The target was the bacterial ribosomal RNA large subunit methyltransferase H.

Target sequence: MKWSVVAVGRVKESWYREAIAEYHGRLQRYRPVSLVEVSEERLIQGREAQVMRKEAERLEAACPPGIRIALTERGARVTTQQLADKLAAFEGQGVPHLSFVLGGPQGLDADFVKSCQWELSLSPLTFPYQLARLVLVEQLYRCETLRRGEPYHKA

Starting minibinder sequence: GKSLYERIEDLAEEYRESGESEEALEELIEKVREEFRKKYGSDDVEILEIEDGLLTFRDPDEEDVVYNVFISRRRR

The predicted pose of the binder on its target:
Amino acid sequence: MKWSVVAVGRVKESWYREAIAEYHGRLQRYRPVSLVEVSEERLIQGREAQVMRKEAERLEAACPPGIRIALTERGARVTTQQLADKLAAFEGQGVPHLSFVLGGPQGLDADFVKSCQWELSLSPLTFPYQLARLVLVEQLYRCETLRRGEPYHKA
Amino acid sequence: GKSLYERIEDLAEEYRESGESEEALEELIEKVREEFRKKYGSDDVEILEIEDGLLTFRDPDEEDVVYNVFISRRRR
């Protein structure tokens, strides 16, 4: 199974890029993982729903056929073990691809989220996009180490 | 078969194993352009940046899509 992280907006700050690159590089040893960024739509006040729909169209187009996991504040709150177990269950379905999807500043379009196979929350706290992306990539690496019994989780 | 992204990931691994000289980086870039030539008939790939351990390039068919490929732990 291949993975993609598909997100609205580019990570431009070098310390976030370097940290993401570190964990992304570690992940490649376990499976192919793509980092994909789609353009952020310019916010027009009073048109937030239109912004979200356009961004969702870009996100959907960038996701390979397969399972999509929407990252939202309302999503399931899980431990690292529970996340690892859920990802393993998706892999056991024999689907070729799993996409983790992060929206722009206005969030993810509600219909897009409903079309996804699962909704995940990284935290009850609100994170900046670059930090949220870093946290996701680190947690994916942590899940892979946990699945393989490698000494990282609880290290 | 491997996707274009996966083939570029393989090239990035070769670069990391090669010692990451400036000459090796130039060769990586040329090989990436060659992969684009194979897939699209053109090596007009838009490389947006090579910084922070990542090679960032635009999808030739989807101007709103950008890919990031891990190439080095060295910070440049």

All complexes were modelled, and every binding outcome is a prediction drawn from them rather than a measurement.

The first candidate carried binder mutations Y5S, in the first helix, and D52L, in a loop. Neither original residue had assignable contacts, because the starting design could not be reliably placed on the target. The mutations were predicted to weaken binding and were dropped. Placement remained uncertain, so no contact explained the result.

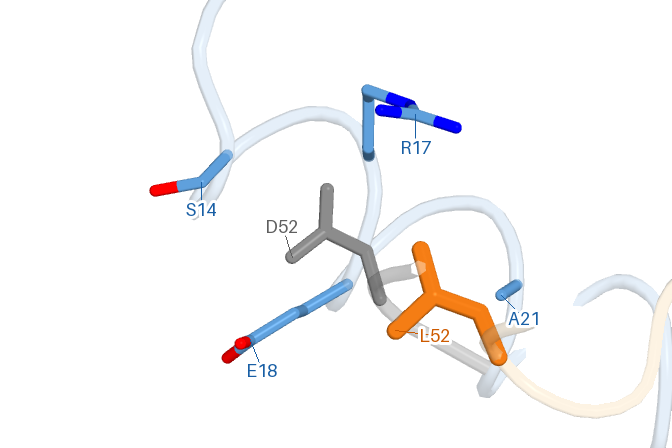
Binder mutation D52L near target S14, R17, E18 and A21, with the old side chain in gray, the new one in orange and target residues in blue. The close-ups each come from a single predicted structure, whose polar contacts are dashed; the text follows the consensus of the predictions, so the two can differ.

L48G and N68H altered the binder's first and third strands, where contacts were likewise unknown. By the model, this candidate was less likely to bind, and it was set aside. It had no reliable pose, although glycine may have destabilized the first strand.

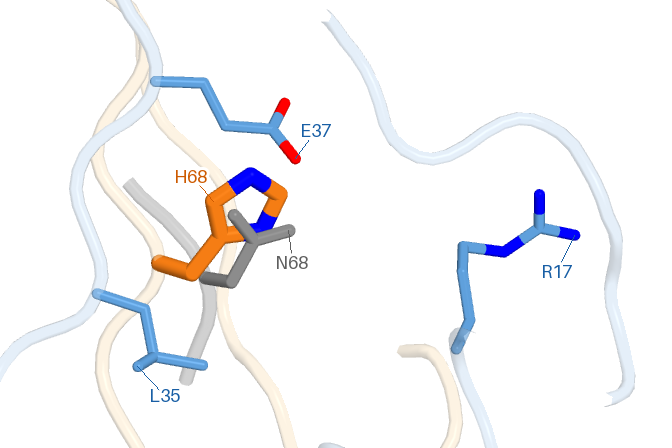
N68H near target R17, L35 and E37.

E6Q removed a charge from the first helix and V66E added one to the third strand, again at sites without established contacts. The modelled interface deteriorated, and the starting design remained the parent sequence. With the pose still unresolved, the cause was unclear.

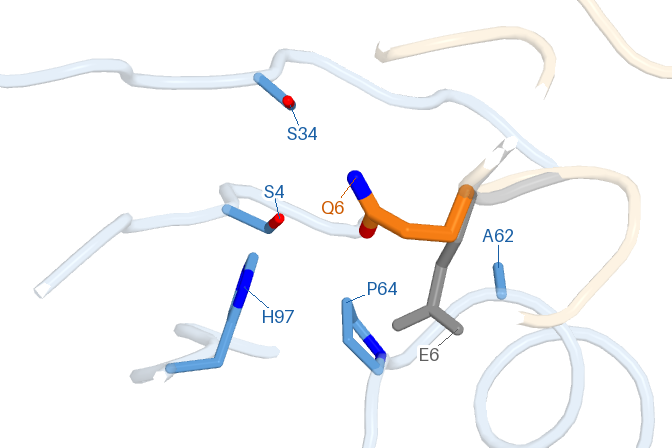
E6Q near target S4, S34, A62, P64 and H97, with the earlier binder superimposed on the new pose.

D64S and R73L replaced two charged loop residues whose partners were unknown. The pair was predicted to strengthen binding, and this candidate became the parent sequence. A defined pose emerged, with binder S64 hydrogen bonding to target S39, including backbone to backbone, and L73 grazing target E22. Serine may have helped the two backbones meet, but neither mutation was tested alone.

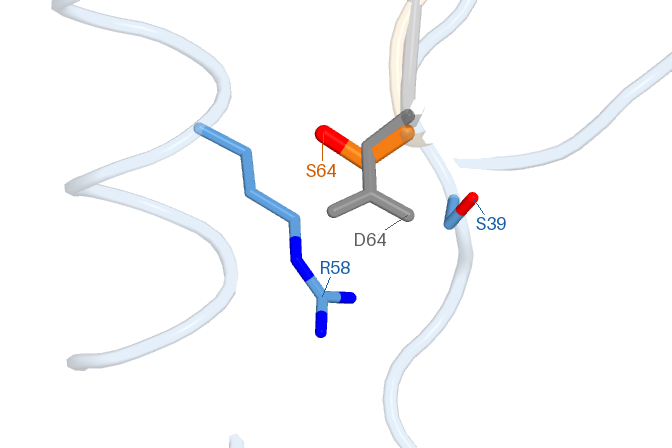
D64S beside target S39 and R58.

The next candidate combined L48E with the reversion S64D. Binder L48 had lightly touched target R10, and S64 had bonded to target S39. The candidate was far less likely to bind, by the model, and was discarded. The defined pose disappeared, consistent with aspartate being unfavorable at position 64, though L48E could have contributed.

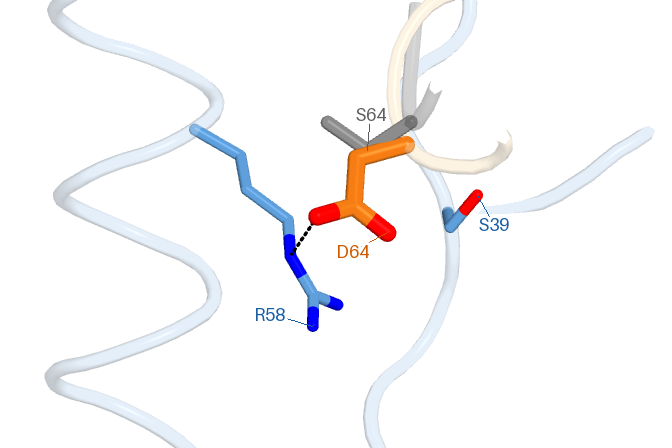
S64D beside target S39 and R58.

V66I enlarged a third-strand residue that packed against target R10 and shared backbone hydrogen bonding with target E37. Predicted binding was essentially unchanged, and the parent sequence was kept. Isoleucine made the same contacts, as might be expected of another branched side chain suited to strands.

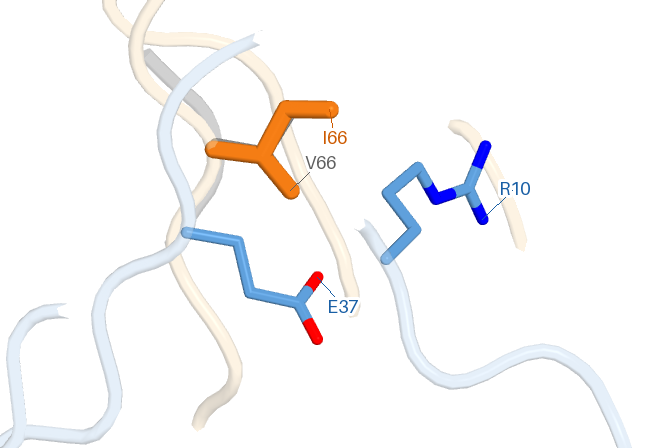
V66I beside target R10 and E37.

S64T and Y67M changed the binder's link to target S39 and a third-strand tyrosine resting on target V36. The modelled interface deteriorated sharply, and neither mutation was retained. No dependable pose remained. Either branching at position 64 or loss of the ring at 67 could have disturbed the pairing of the two backbones.

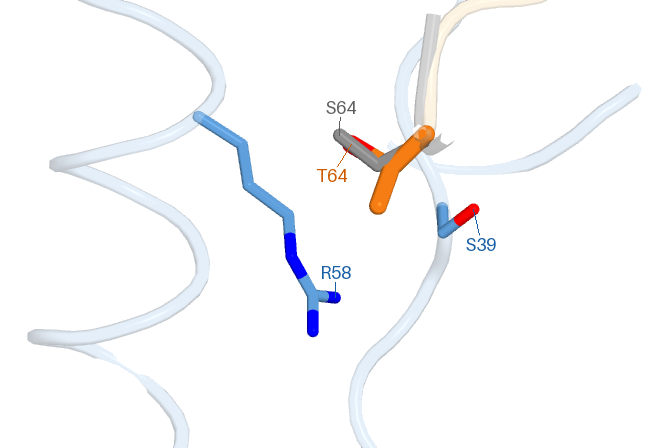
S64T near target S39 and R58, with the candidate superimposed on the parent's pose.

L54Y replaced a second-strand leucine that packed against A21 in a target helix. The modelled interface improved, and Y54 entered the parent sequence. It packed against target A21 and L35 and hydrogen bonded to H24 and the A21 backbone. A larger ring with a polar tip apparently suited this partly polar surface, outweighing a lost hydrogen bond between binder Y5 and the target L35 backbone.

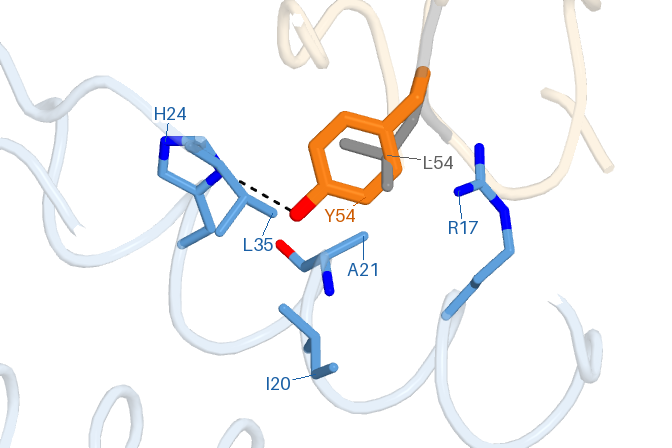
L54Y among target R17, I20, A21, H24 and L35.

R76L changed the binder's terminal residue, which had no persistent contact with the target. The candidate was about as likely to bind, by the model, and was not adopted. Leucine also stayed clear of the target, which probably explained the indifference.

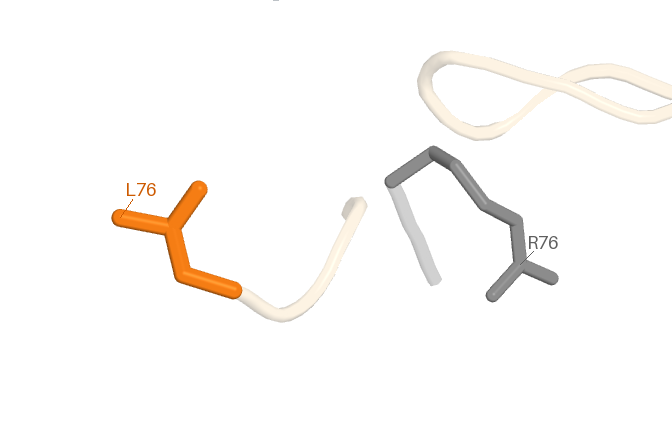
R76L with the earlier binder superimposed on the new pose and no target residue close enough to show.

L48E was then tested alone, at the first-strand position that brushed target R10. It was predicted to weaken binding and was rejected. E48 formed a salt bridge with R10, but binder D52 lost its hydrogen bond and packing with target S14. The added ion pair may have shifted the strand and adjoining loop at a net cost.

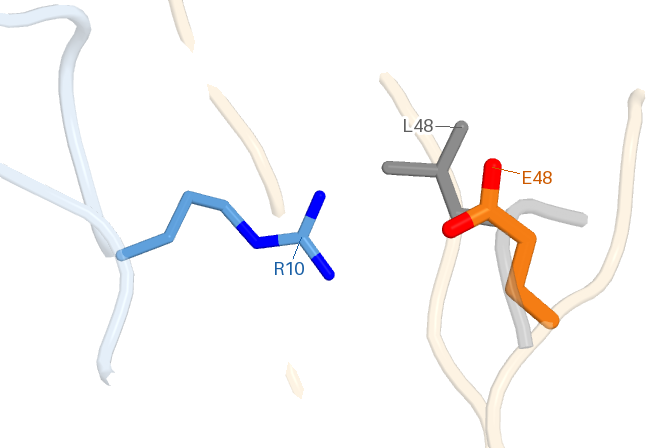
L48E beside target R10.

Y67D put a short acidic side chain where the binder's ring had covered target V36. By the model, binding became much less likely, so tyrosine stayed. The pose was no longer well defined. Together with the earlier candidate containing Y67M, this suggested that the nonpolar V36 was best covered by an aromatic ring.

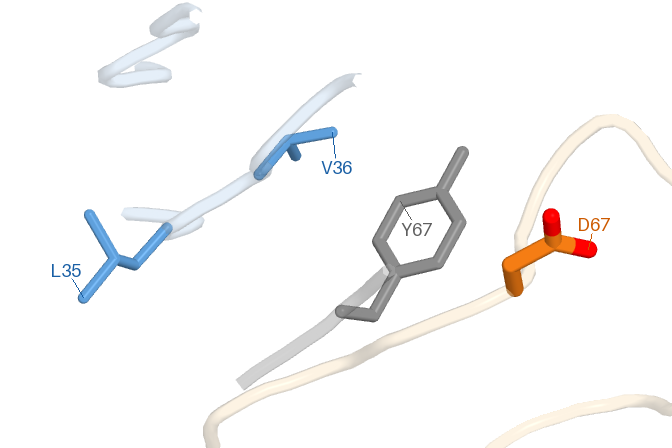
Y67D near target L35 and V36, with the candidate superimposed on the parent's pose.

E51K was paired with V66I. In the current parent sequence, first-strand E51 only grazed target R17, while V66 made backbone hydrogen bonding with target E37. The modelled interface improved, and both mutations were carried forward. The K51 backbone hydrogen bonded to R17, and I66 kept the E37 link while packing against target R10. The earlier neutral result for V66I pointed toward E51K, but that mutation was never isolated and the parent sequence had since changed.

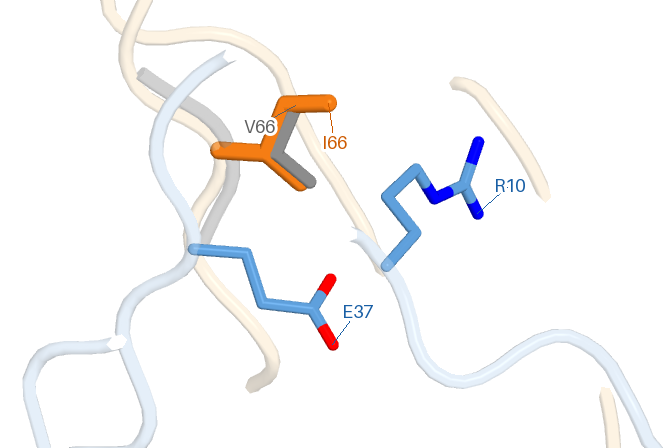
V66I beside target R10 and E37.

Y5K and E9Y altered the first helix, where binder Y5 packed against target S34 and E9 hydrogen bonded to target Q28. The pair was predicted to weaken binding and was not kept. K5 made no lasting contact, Y9 packed against and hydrogen bonded to S34, and binder N68 gained a hydrogen bond to target R17. These gains apparently did not compensate for the contacts given up.

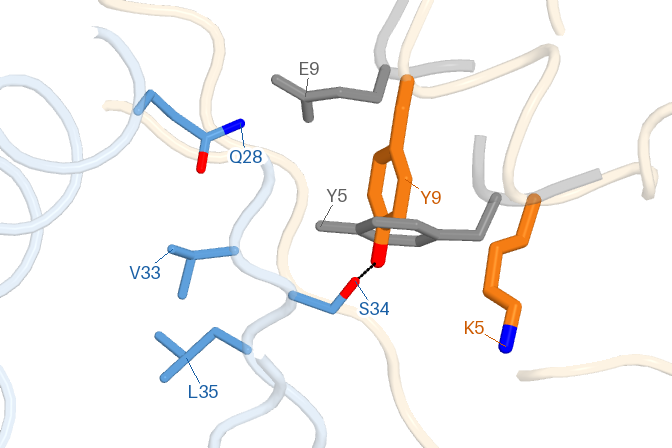
E9Y and Y5K near target Q28, V33, S34 and L35.

E49M and V65P affected the first and third strands. Binder E49 had formed salt bridges with target R10 and R17, and V65 had lightly touched target V36, E37, V38 and A62. The modelled interface deteriorated greatly, leaving the parent sequence in place. M49 only skimmed the arginines. P65 packed against V36 and A62, but binder S64 lost its bonds to target S39 and its packing on R58. Both the missing charge and backbone distortion by proline were plausible causes.

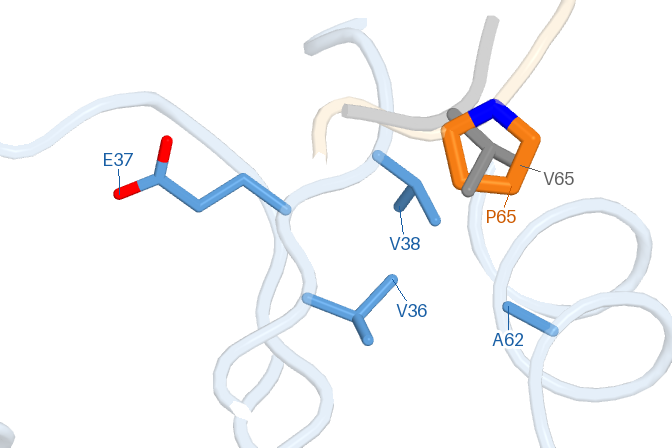
V65P near target V36, E37, V38 and A62.

F70Y added a hydroxyl to a third-strand ring lying against target A21, H24 and G25. The modelled interface was neither clearly better nor worse, and the mutation was not taken up. Y70 kept the same contacts, and binder L73 gained packing against target E18. The hydroxyl found no partner, suggesting that the ring did the work.

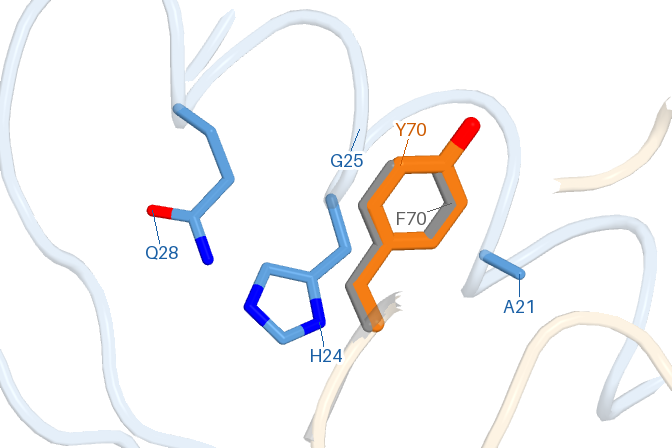
F70Y beside target A21, H24, G25 and Q28.

F70S and L73F changed that same ring and the loop leucine, which now packed against target A21 and E22. Binding was predicted to weaken greatly, and both were dropped. S70 hydrogen bonded to the target A21 backbone and packed against H24, while F73 scarcely reached E22. Binder Y54 shifted from target L35 toward R17 and I20. Reduced nonpolar cover over the target helix probably outweighed the new hydrogen bond.

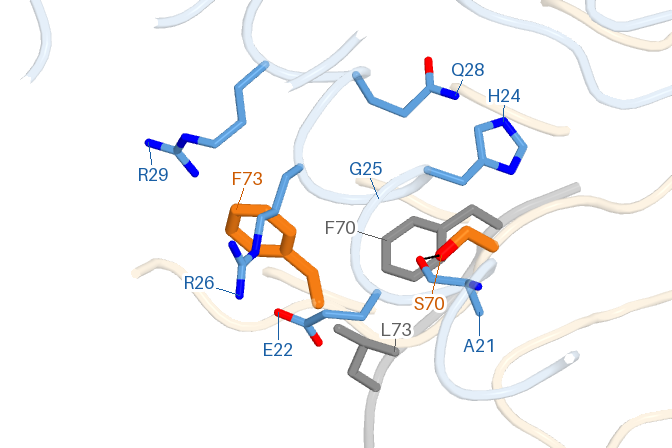
F70S and L73F near target A21, E22, H24, G25, Q28 and R29.

N68W enlarged a third-strand residue that packed against target L35, paired with its backbone and hydrogen bonded to target E37. The model made this candidate far less likely to bind, and asparagine was retained. W68 preserved those contacts and added packing against target V11, R17 and E37. However, binder T56 lost its hydrogen bond to R17 and F70 its packing on target H24, suggesting that the bulky ring displaced neighboring contacts.

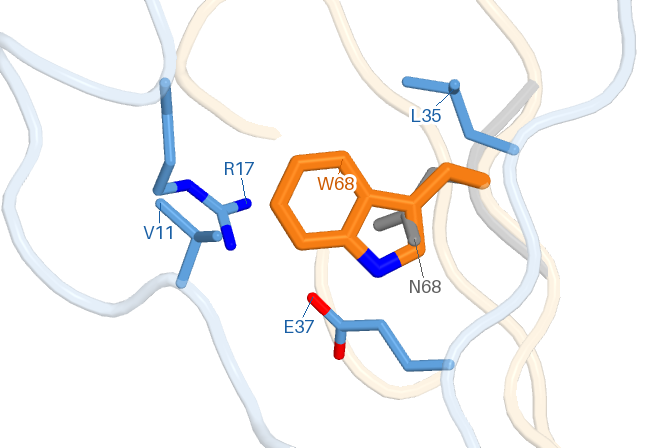
N68W among target V11, R17, L35 and E37.

L28F changed a second-helix residue with no sustained target contact. It was predicted to strengthen binding and joined the parent sequence. F28 did not engage the target either, but hydrogen bonds appeared from binder Y5 to the target L35 backbone and from binder N68 to target R17. The effect was presumably indirect, perhaps through packing within the binder.

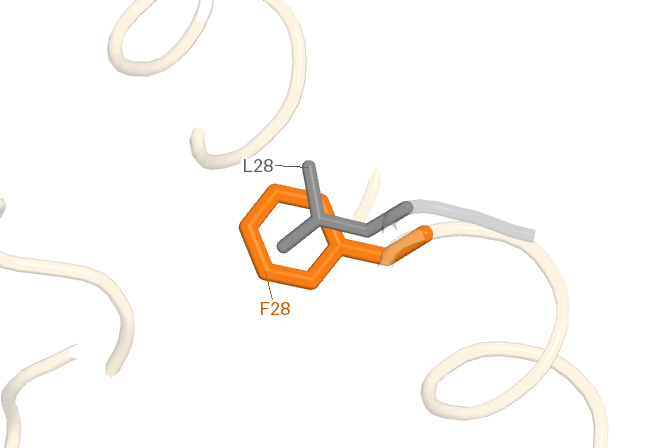
L28F, with no target residue close enough to show.

E9A was combined with F70Y. Binder E9 had hydrogen bonded to target Q28, and F70 had packed against target A21, H24 and G25. This candidate was more likely to bind, by the model, and both mutations were kept. A9 made no steady contact, and Y70 covered A21 and G25. Binder Y54 gained packing on target R17 and a hydrogen bond to the A21 backbone, L73 reached target E18, and N68 lost its bond to R17. The binder may have settled better against the target helix, although the contributions of the two mutations were not separated in this parent sequence.

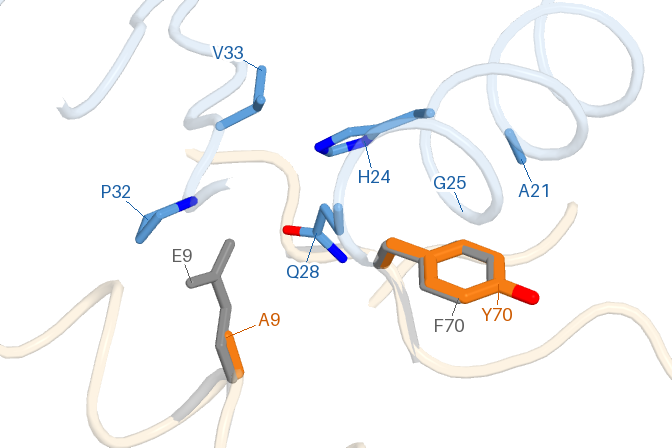
F70Y and E9A near target A21, H24, G25, Q28, P32 and V33.

That candidate was the best overall, with a confidently modelled interface and much stronger predicted binding than the starting design. It carried E9A, L28F, E51K, L54Y, D64S, V66I, F70Y and R73L.

Final sequence: GKSLYERIADLAEEYRESGESEEALEEFIEKVREEFRKKYGSDDVEILEIKDGYLTFRDPDEESVIYNVYISLRRR

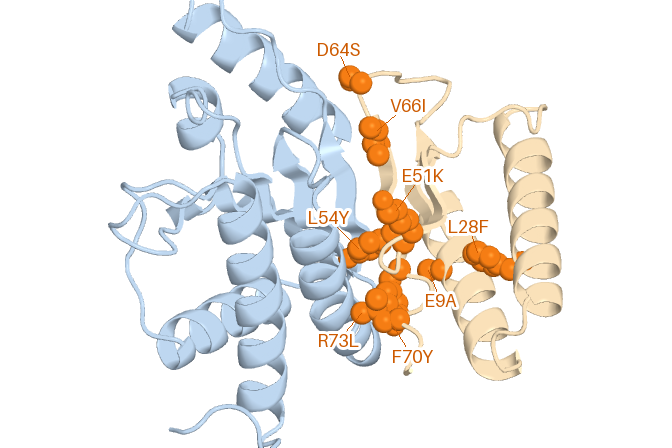
The final complex, with the target in pale blue, the binder in pale orange and side chains that differ from the start as orange spheres.

Overall, the predictions favored a binder that paired its backbone with target L35, E37 and S39, through binder positions 68, 66 and 64. The preferred side chains were a small serine at 64, a branched nonpolar residue at 66, tyrosine at 67 over target V36 and a compact polar residue at 68. Against the target helix spanning R17 to G25, they favored tyrosine at 54, an aromatic ring at 70 and leucine at 73. Acidic binder residues E49 and D52 met the target's arginines, E49 reaching both R10 and R17, while T56 and the K51 backbone also bonded to R17. Binder Y5 lay on target S34, and E6 paired with target K2.

The predictions argued against acid at binder positions 48 and 67 and tryptophan at 68. Less certainly, because these came in pairs, they disfavored aspartate or threonine at 64, proline at 65, and loss of the charge at 49 or the ring at 70. Added salt bridges or packing were not favored when they came at the expense of established contacts nearby.